# Side-chain swaps in a nanobody modelled against a DUF960 domain

The surface covered by the binder was a stretch of β-strands, with their adjoining loops and a short helical segment near the C-terminus, on a DUF960 domain-containing protein. Aliphatic side chains and tyrosines lay along it, interspersed with charged groups. The binder was a nanobody (VHH) of 113 residues. All structures and all judgements of binding described here came from computation, and none from experiment.

Target sequence: MINTDMYITKGIQEHFSVPVQQVLWNIVMQREREAKKQGIKPDYLSVFHIRDTENKDEACIKLLQEEPPYSYKYRIKTKETFKKRKVYVIREDRNDIGSSYFVMLLPEEY

Starting nanobody sequence: QVQLVESGGGLVQPGRSLRLSCAASGYTFATAILAWYRQAPGKQRELVASIFRGGSPIYADSVKGRFTISRDNGKNTVYLQMNSLKPEDTAVYYCNVPRKGYWGQGTQVTVSS

Computed backbone of the complex, before any changes:
Amino acid sequence: MINTDMYITKGIQEHFSVPVQQVLWNIVMQREREAKKQGIKPDYLSVFHIRDTENKDEACIKLLQEEPPYSYKYRIKTKETFKKRKVYVIREDRNDIGSSYFVMLLPEEY
Amino acid sequence: QVQLVESGGGLVQPGRSLRLSCAASGYTFATAILAWYRQAPGKQRELVASIFRGGSPIYADSVKGRFTISRDNGKNTVYLQMNSLKPEDTAVYYCNVPRKGYWGQGTQVTVSS
């Protein structure tokens, strides 16, 4: 496994708790692992839609990627509220040194 | 033909400042994500800072609060202001356009007492 660095912007740091950030990171990394097993290179851009559900201790997280098309829906237990939030994670491949890094950011920071 | 040319490196004492510049020809920075990397002897090339097209930056933990990335799209140039330099900042610094694989030739920064 190649070493992978993960970065967040100030917007992410200010608006999302560390537990929520970890959930999003785990989802991205699981997508990377599953795609590798299938011989697929995931889209560098992951779009997360996070929203509250009717259950007060729950939120829904949907991951969308465009090329190739991919979606994944995840429900988490949390006492936090999100209203309706969008988060990006981008992967930057450093093919010349055989590693990648990822940045989590708000859409307006992109 | 795309060229990225870094400048502003040099030899400085710890605690001093340098400002690096990277100008592009053959490619317009205006909508690009731009980055600075560095590579110290015997180490892997590492991200120092990146700036998104909307102007939001990210920084490696080792440089947060000391370095500032900025862009001037009118001059087709990205900058790295490096304050409070430490010997650990000694490296060749490279300008990069993520997603396009464009790299400059690098500029040497040496921080030594």

Residues were numbered sequentially along each chain, without an antibody numbering scheme. In the starting model, the binder's CDR2 residues Phe52, Arg53, Ser56 and Ile58 lay across the target's strands and C-terminal end, while Arg99 in CDR3 reached target Tyr44, Arg91 and Glu92. The framework also took part: binder Tyr37 rested on target Arg94, Leu47 on target Tyr7 and Tyr101, and Arg45 formed a salt bridge with target Asp96. Each mutant carried a single swap, made on the running best and compared with it.

## The CDR2 and CDR3 footprint

The S56A swap in CDR2 left the modelled interaction essentially unchanged. Binder Ser56 had packed against target Glu109, and alanine did the same. The two side chains differ only by a hydroxyl, which suggested that this group contributed little in the starting design. The starting sequence remained the running best.

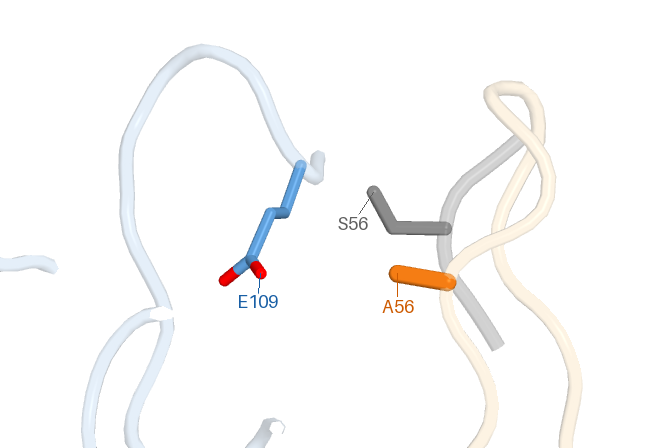
The S56A swap is shown beside target Glu109, with the old side chain in gray, the new one in orange and target residues in blue. The close-ups each come from a single predicted structure, whose polar contacts are dashed; the text goes by what most predictions agree on, which may be fewer bonds.

With R99Y, in CDR3, the modelled interaction became weaker. The binder's arginine had lain against target Tyr44 and Glu92 and hydrogen-bonded to the backbone of target Arg91. The tyrosine mutant could not be placed reliably, so its contacts were unknown. A long, flexible, positively charged side chain plausibly suited the neighborhood of a glutamate better than a rigid, neutral ring, and Arg99 was kept.

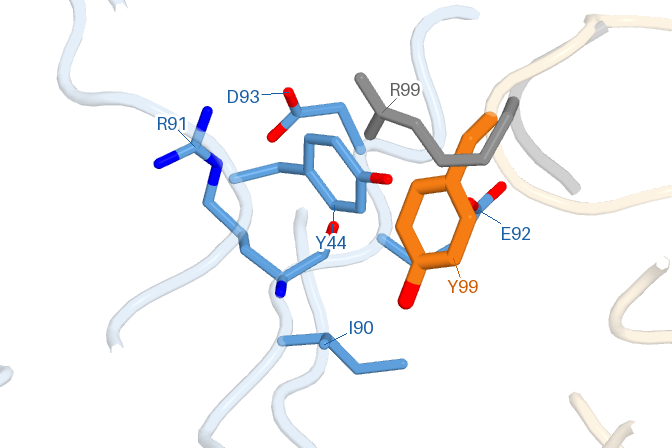
The R99Y swap is shown with target Tyr44, Ile90, Arg91, Glu92 and Asp93.

F52L, in CDR2, made the modelled interaction much weaker. Binder Phe52 had covered a largely hydrophobic patch formed by target Ile90, Val103, Leu105 and Tyr110, and with leucine the prediction reached no dependable binding arrangement. Leucine is also hydrophobic, but its shorter, branched side chain may have been unable to span the patch. The swap was discarded.

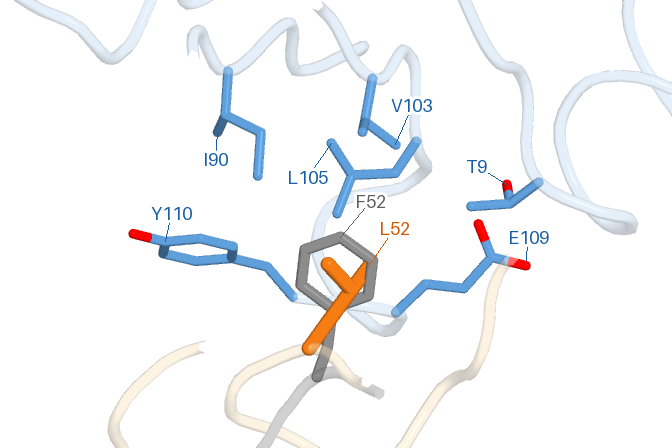
The F52L swap is shown among target Thr9, Ile90, Val103, Leu105, Glu109 and Tyr110.

The S56Y mutant had a weaker modelled interaction than the running best. The binder's small serine had sat against target Glu109, whereas the tyrosine version gave no trustworthy model of the complex. Since alanine had been tolerated, the bulk of the ring was a possible cause, although no clash could be established. Ser56 stayed.

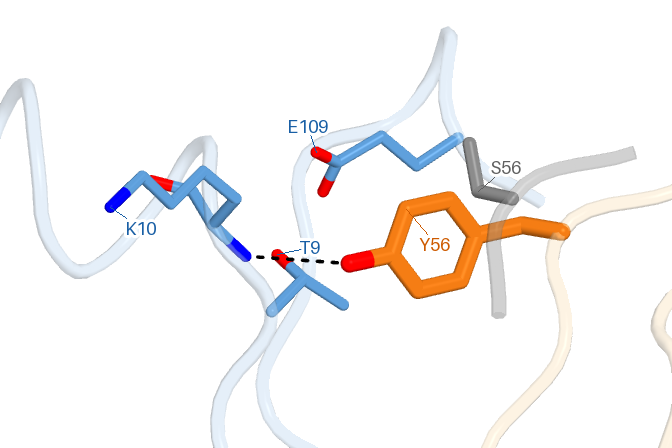
The S56Y swap is shown near target Thr9, Lys10 and Glu109.

F52M produced no appreciable change in the modelled interaction. Like the phenylalanine, binder Met52 packed against target Val103, Leu105 and Tyr110, but it exchanged the contact with target Ile90 for one with Glu109. A long, unbranched hydrophobic chain could apparently adapt to the patch where leucine had not. With no clear advantage, it was not adopted.

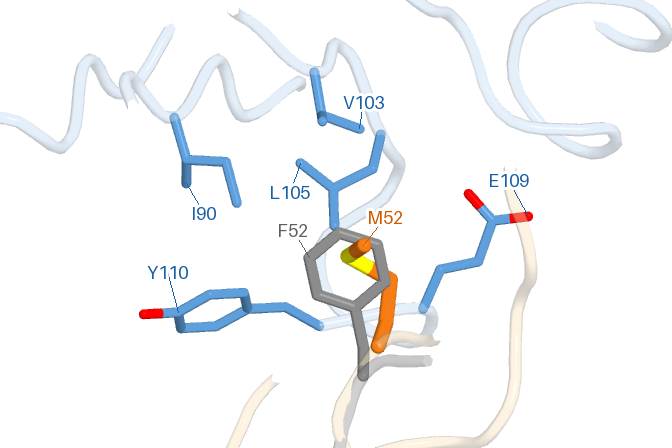
The F52M swap is shown with target Ile90, Val103, Leu105, Glu109 and Tyr110.

## Loop positions facing target Glu92 and Tyr110

After the P98Q swap in CDR3, the modelled interaction was stronger. Binder Pro98 had only grazed target Glu92. Glutamine packed against that residue and also formed a hydrogen bond with target Tyr101. Proline has a compact ring with no hydrogen-bond donor, so the longer reach and polar amide of glutamine probably suited this part of the surface, although freeing the loop backbone could also have mattered. This mutant became the running best.

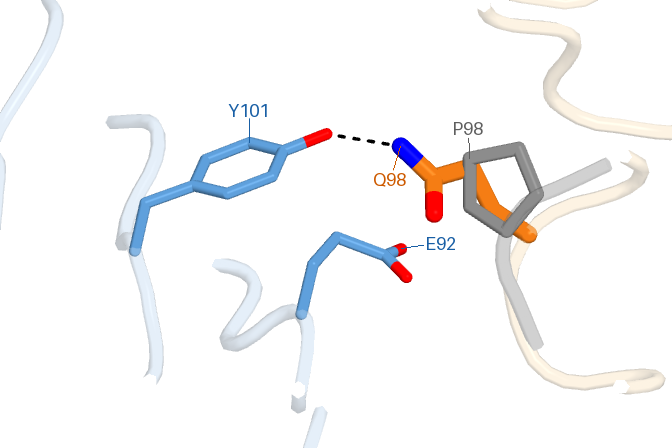
The P98Q swap is shown with target Glu92 and Tyr101.

G54S, in CDR2, strengthened the modelled interaction by a large margin. Binder Gly54 had made only glancing contact with target Tyr110. Serine packed against target Glu109 and hydrogen-bonded to its backbone, and a main-chain hydrogen bond also joined binder position 54 to target Tyr110. A short side chain with a hydroxyl can engage an exposed peptide group while letting the two backbones stay close, which likely explained the gain. The running best now carried both P98Q and G54S.

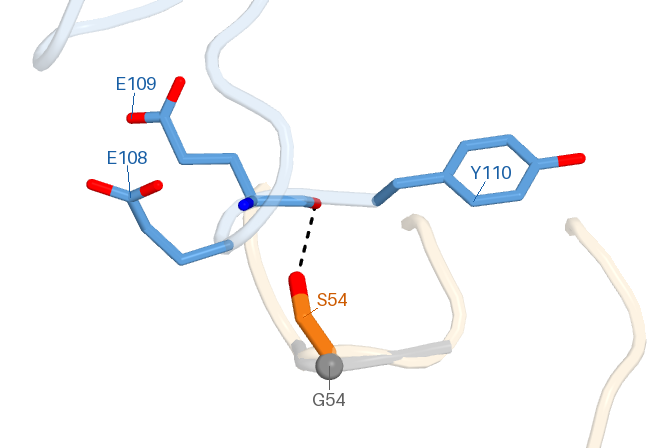
The G54S swap is shown alongside target Glu108, Glu109 and Tyr110.

## CDR2 along target Glu109

On this background, S56R weakened the modelled interaction sharply. The binder's arginine kept the serine's packing against target Glu109, added a salt bridge to it and reached target Thr9. Elsewhere, binder Ile33 gained packing on target Tyr110, while the salt bridge from binder Arg45 to target Asp96 and the contact of binder Phe52 with target Ile90 reappeared. These additions did not account for the decline, and they showed that a new charge pair need not improve a prediction. The swap was dropped.

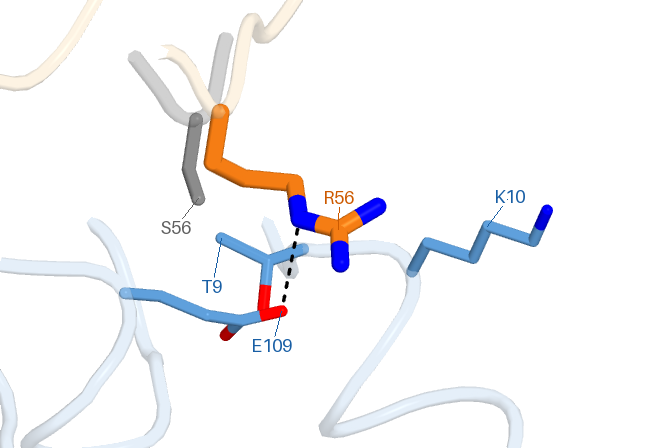
The S56R swap is shown with target Thr9, Lys10 and Glu109.

The modelled interaction was also far weaker with S56G. Without a side chain, binder position 56 scarcely reached target Glu109, although binder Phe52 regained its contact with target Ile90. Glycine removes the β-carbon that serine and alanine share and makes a loop more flexible, and either effect could have been responsible. Serine was retained.

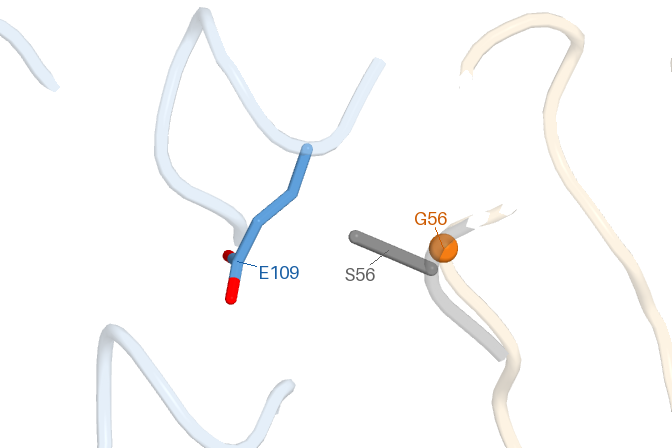
The S56G swap is shown next to target Glu109.

When F52M was made on the design carrying Ser54 and Gln98, the modelled interaction stayed about level. Binder Phe52 had packed here against target Val103, Leu105 and Tyr110. Methionine preserved those contacts and added target Glu109, while binder Ile33 settled against target Tyr110. Methionine thus seemed an adequate substitute for the ring in both backgrounds, but the running best kept its phenylalanine.

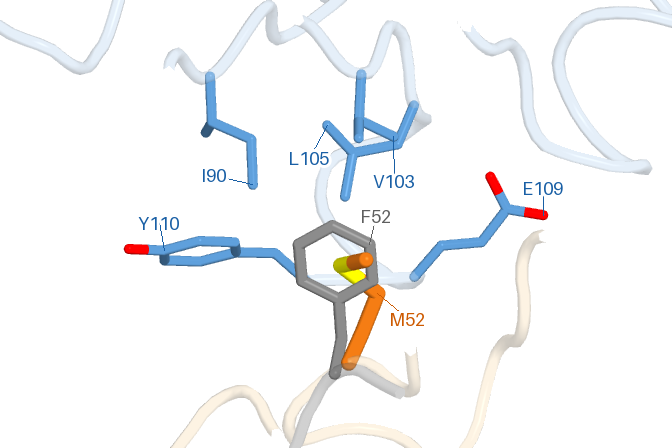
The F52M swap is shown amid target Ile90, Val103, Leu105, Glu109 and Tyr110.

S56N led to a markedly weaker modelled interaction. Binder Asn56 packed against target Glu109 just as serine had, so the contacts offered no explanation. Taken together, the mutants at position 56 suggested a narrow preference for a small side chain, with both larger residues and glycine disfavored. Alanine, however, had been examined only before G54S was introduced. The running best was unchanged.

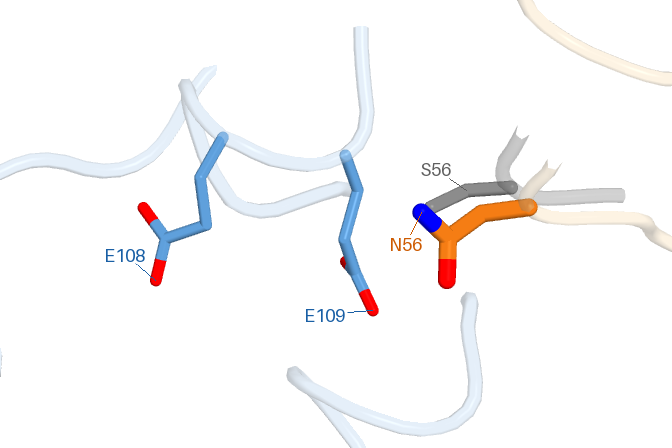
The S56N swap is shown beside target Glu108 and Glu109.

## CDR1 and CDR2 across the strands and C-terminus

The I33L swap in CDR1 neither strengthened nor weakened the modelled interaction to any clear degree. Binder Ile33 had just brushed target Tyr110, whereas leucine packed against target Glu92. Target Tyr101 gained a hydrogen bond from binder Ser50 and packing from binder Ile58 and Gln98, but the main-chain hydrogen bond between binder Ser54 and target Tyr110 disappeared. The gains and the loss may have offset each other, and Ile33 was left in place.

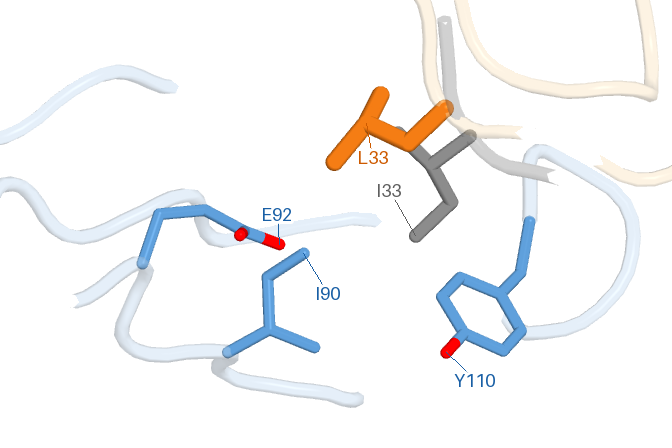
The I33L swap is shown with target Ile90, Glu92 and Tyr110.

With F52I, the modelled interaction weakened greatly. The binder's phenylalanine had rested on target Val103, Leu105 and Tyr110, but the position of the isoleucine mutant on the target was left uncertain. The result echoed that for leucine and supported the inference that this patch needed the reach of a ring or a methionine, which the shorter, branched side chains lacked. The swap was not carried forward.

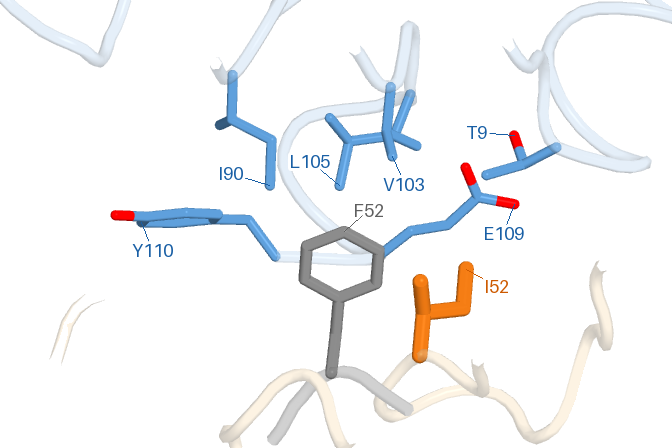
The F52I swap is shown among target Thr9, Ile90, Val103, Leu105, Glu109 and Tyr110.

I58Y, in CDR2, gave a much weaker modelled interaction. Binder Ile58 had packed against the strand residues Tyr7 and Val103 of the target. No reliable complex emerged for the tyrosine mutant, so the cause could only be inferred: a larger ring with a polar tip may have fitted poorly where a compact hydrocarbon had sat. Isoleucine was kept.

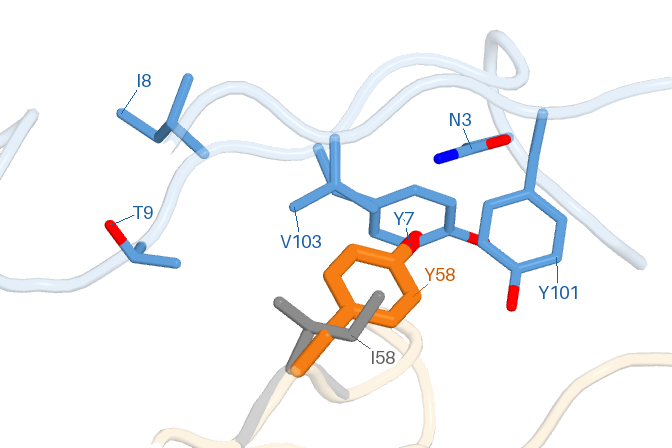
The I58Y variant is laid onto the earlier design's pose, with target Asn3, Tyr7, Ile8, Thr9, Tyr101 and Val103 drawn.

Following S54L, the modelled interaction fell far below that of the running best. Binder Ser54 had packed on target Glu109 and hydrogen-bonded to the backbone there and at Tyr110. Leucine lost all of this and only skimmed target Glu108 and Tyr110, although binder Phe52 again reached target Ile90. Since neither glycine nor leucine had matched serine, a small polar group seemed to be what the site favored. Ser54 remained.

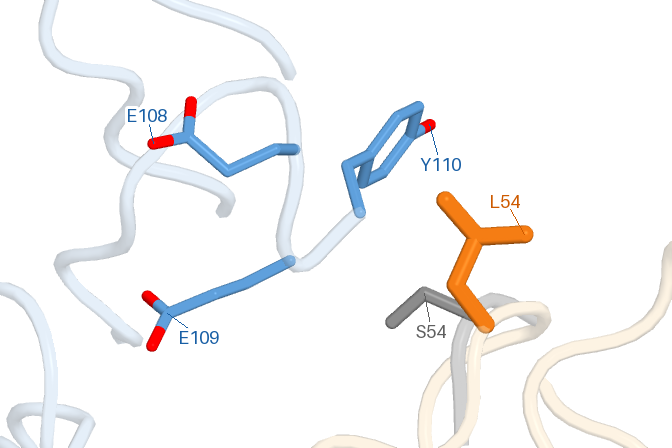
The S54L swap is shown alongside target Glu108, Glu109 and Tyr110.

For I58Q, the modelled interaction was considerably weaker. The binder's glutamine packed against target Tyr7 and Val103, the same partners as isoleucine, so the difference presumably lay in the chemistry of the contact. An amide placed against nonpolar groups gives up favorable interactions with water, and this one gained no hydrogen bond to the target in return. The running best retained Ile58.

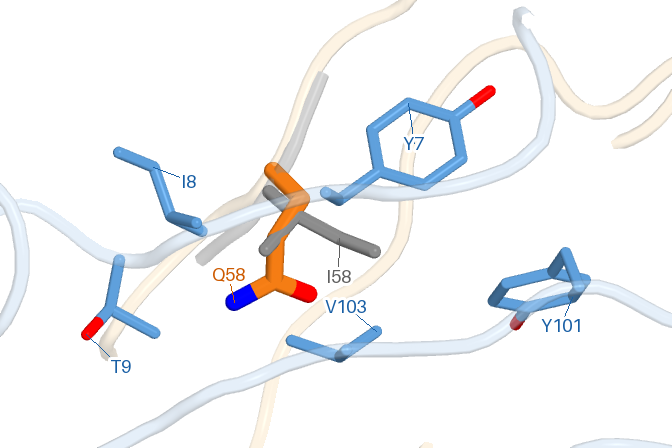
The I58Q swap is shown with target Tyr7, Ile8, Thr9, Tyr101 and Val103.

The F52Y swap made the modelled interaction stronger. Binder Tyr52 preserved the ring's packing against target Val103, Leu105 and Tyr110 and added a hydrogen bond to target Glu92. Other gains were hydrogen bonds from binder Tyr37 to target Arg94 and from binder Arg99 to target Tyr110, along with packing of binder Gln98 on target Tyr101. Gln98 stopped packing on target Glu92, and backbone hydrogen bonds were lost between binder Ser54 and target Tyr110 and between binder Arg99 and target Glu92. The benefit probably came from keeping the hydrophobic cover while offering a hydroxyl to a nearby carboxylate, though the surrounding shifts may have contributed. This mutant became the running best.

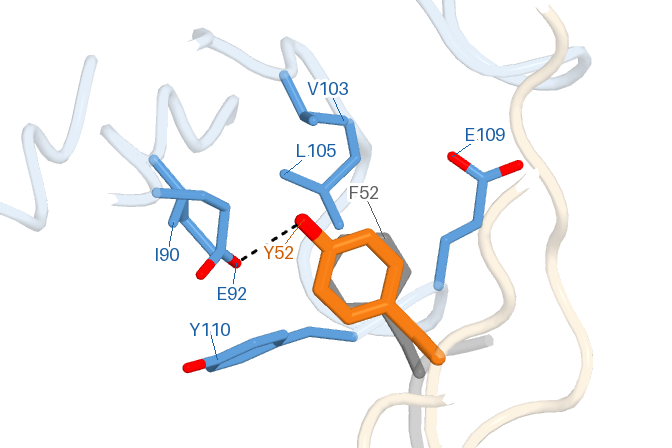
The F52Y swap is shown with target Ile90, Glu92, Val103, Leu105, Glu109 and Tyr110.

## The assembled interface

The best design overall combined F52Y, G54S and P98Q. Its modelled interaction was much stronger than that of the starting nanobody, and its interface was predicted with confidence.

Final nanobody sequence: QVQLVESGGGLVQPGRSLRLSCAASGYTFATAILAWYRQAPGKQRELVASIYRSGSPIYADSVKGRFTISRDNGKNTVYLQMNSLKPEDTAVYYCNVQRKGYWGQGTQVTVSS

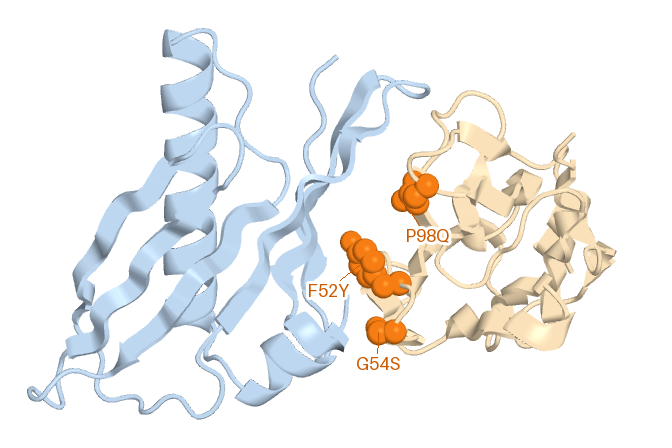
The whole final complex is shown with the target in pale blue, the binder in pale orange and the side chains that differ from the start as orange spheres.

On this target, the predictions favored hydrophobic cover of the strands, flanked by well-placed hydrogen bonds. Binder position 52 needed a side chain able to span target Val103, Leu105 and Tyr110. Phenylalanine and methionine both served, and tyrosine, which also bonded to target Glu92, did best. Position 58 favored the compact, nonpolar isoleucine against target Tyr7 and Val103. Beside target Glu109, the predictions favored serine at binder position 54, bonded to the backbone, and a small side chain at position 56.

In CDR3, they favored Gln98, which bonded to target Tyr101, and Arg99, which in the final model formed a salt bridge with target Glu92 and a hydrogen bond with Tyr110. The framework, whose positions were not varied, completed the interface: binder Leu47 lay on target Tyr7 and Tyr101, while binder Tyr37 and Trp103 packed on target Ile97 and hydrogen-bonded to target Arg94 and Asp96, respectively. The predictions argued against leucine or isoleucine at binder position 52, glycine or leucine at 54, glycine or anything larger than serine among the residues tried at 56, tyrosine or glutamine at 58, and tyrosine at 99.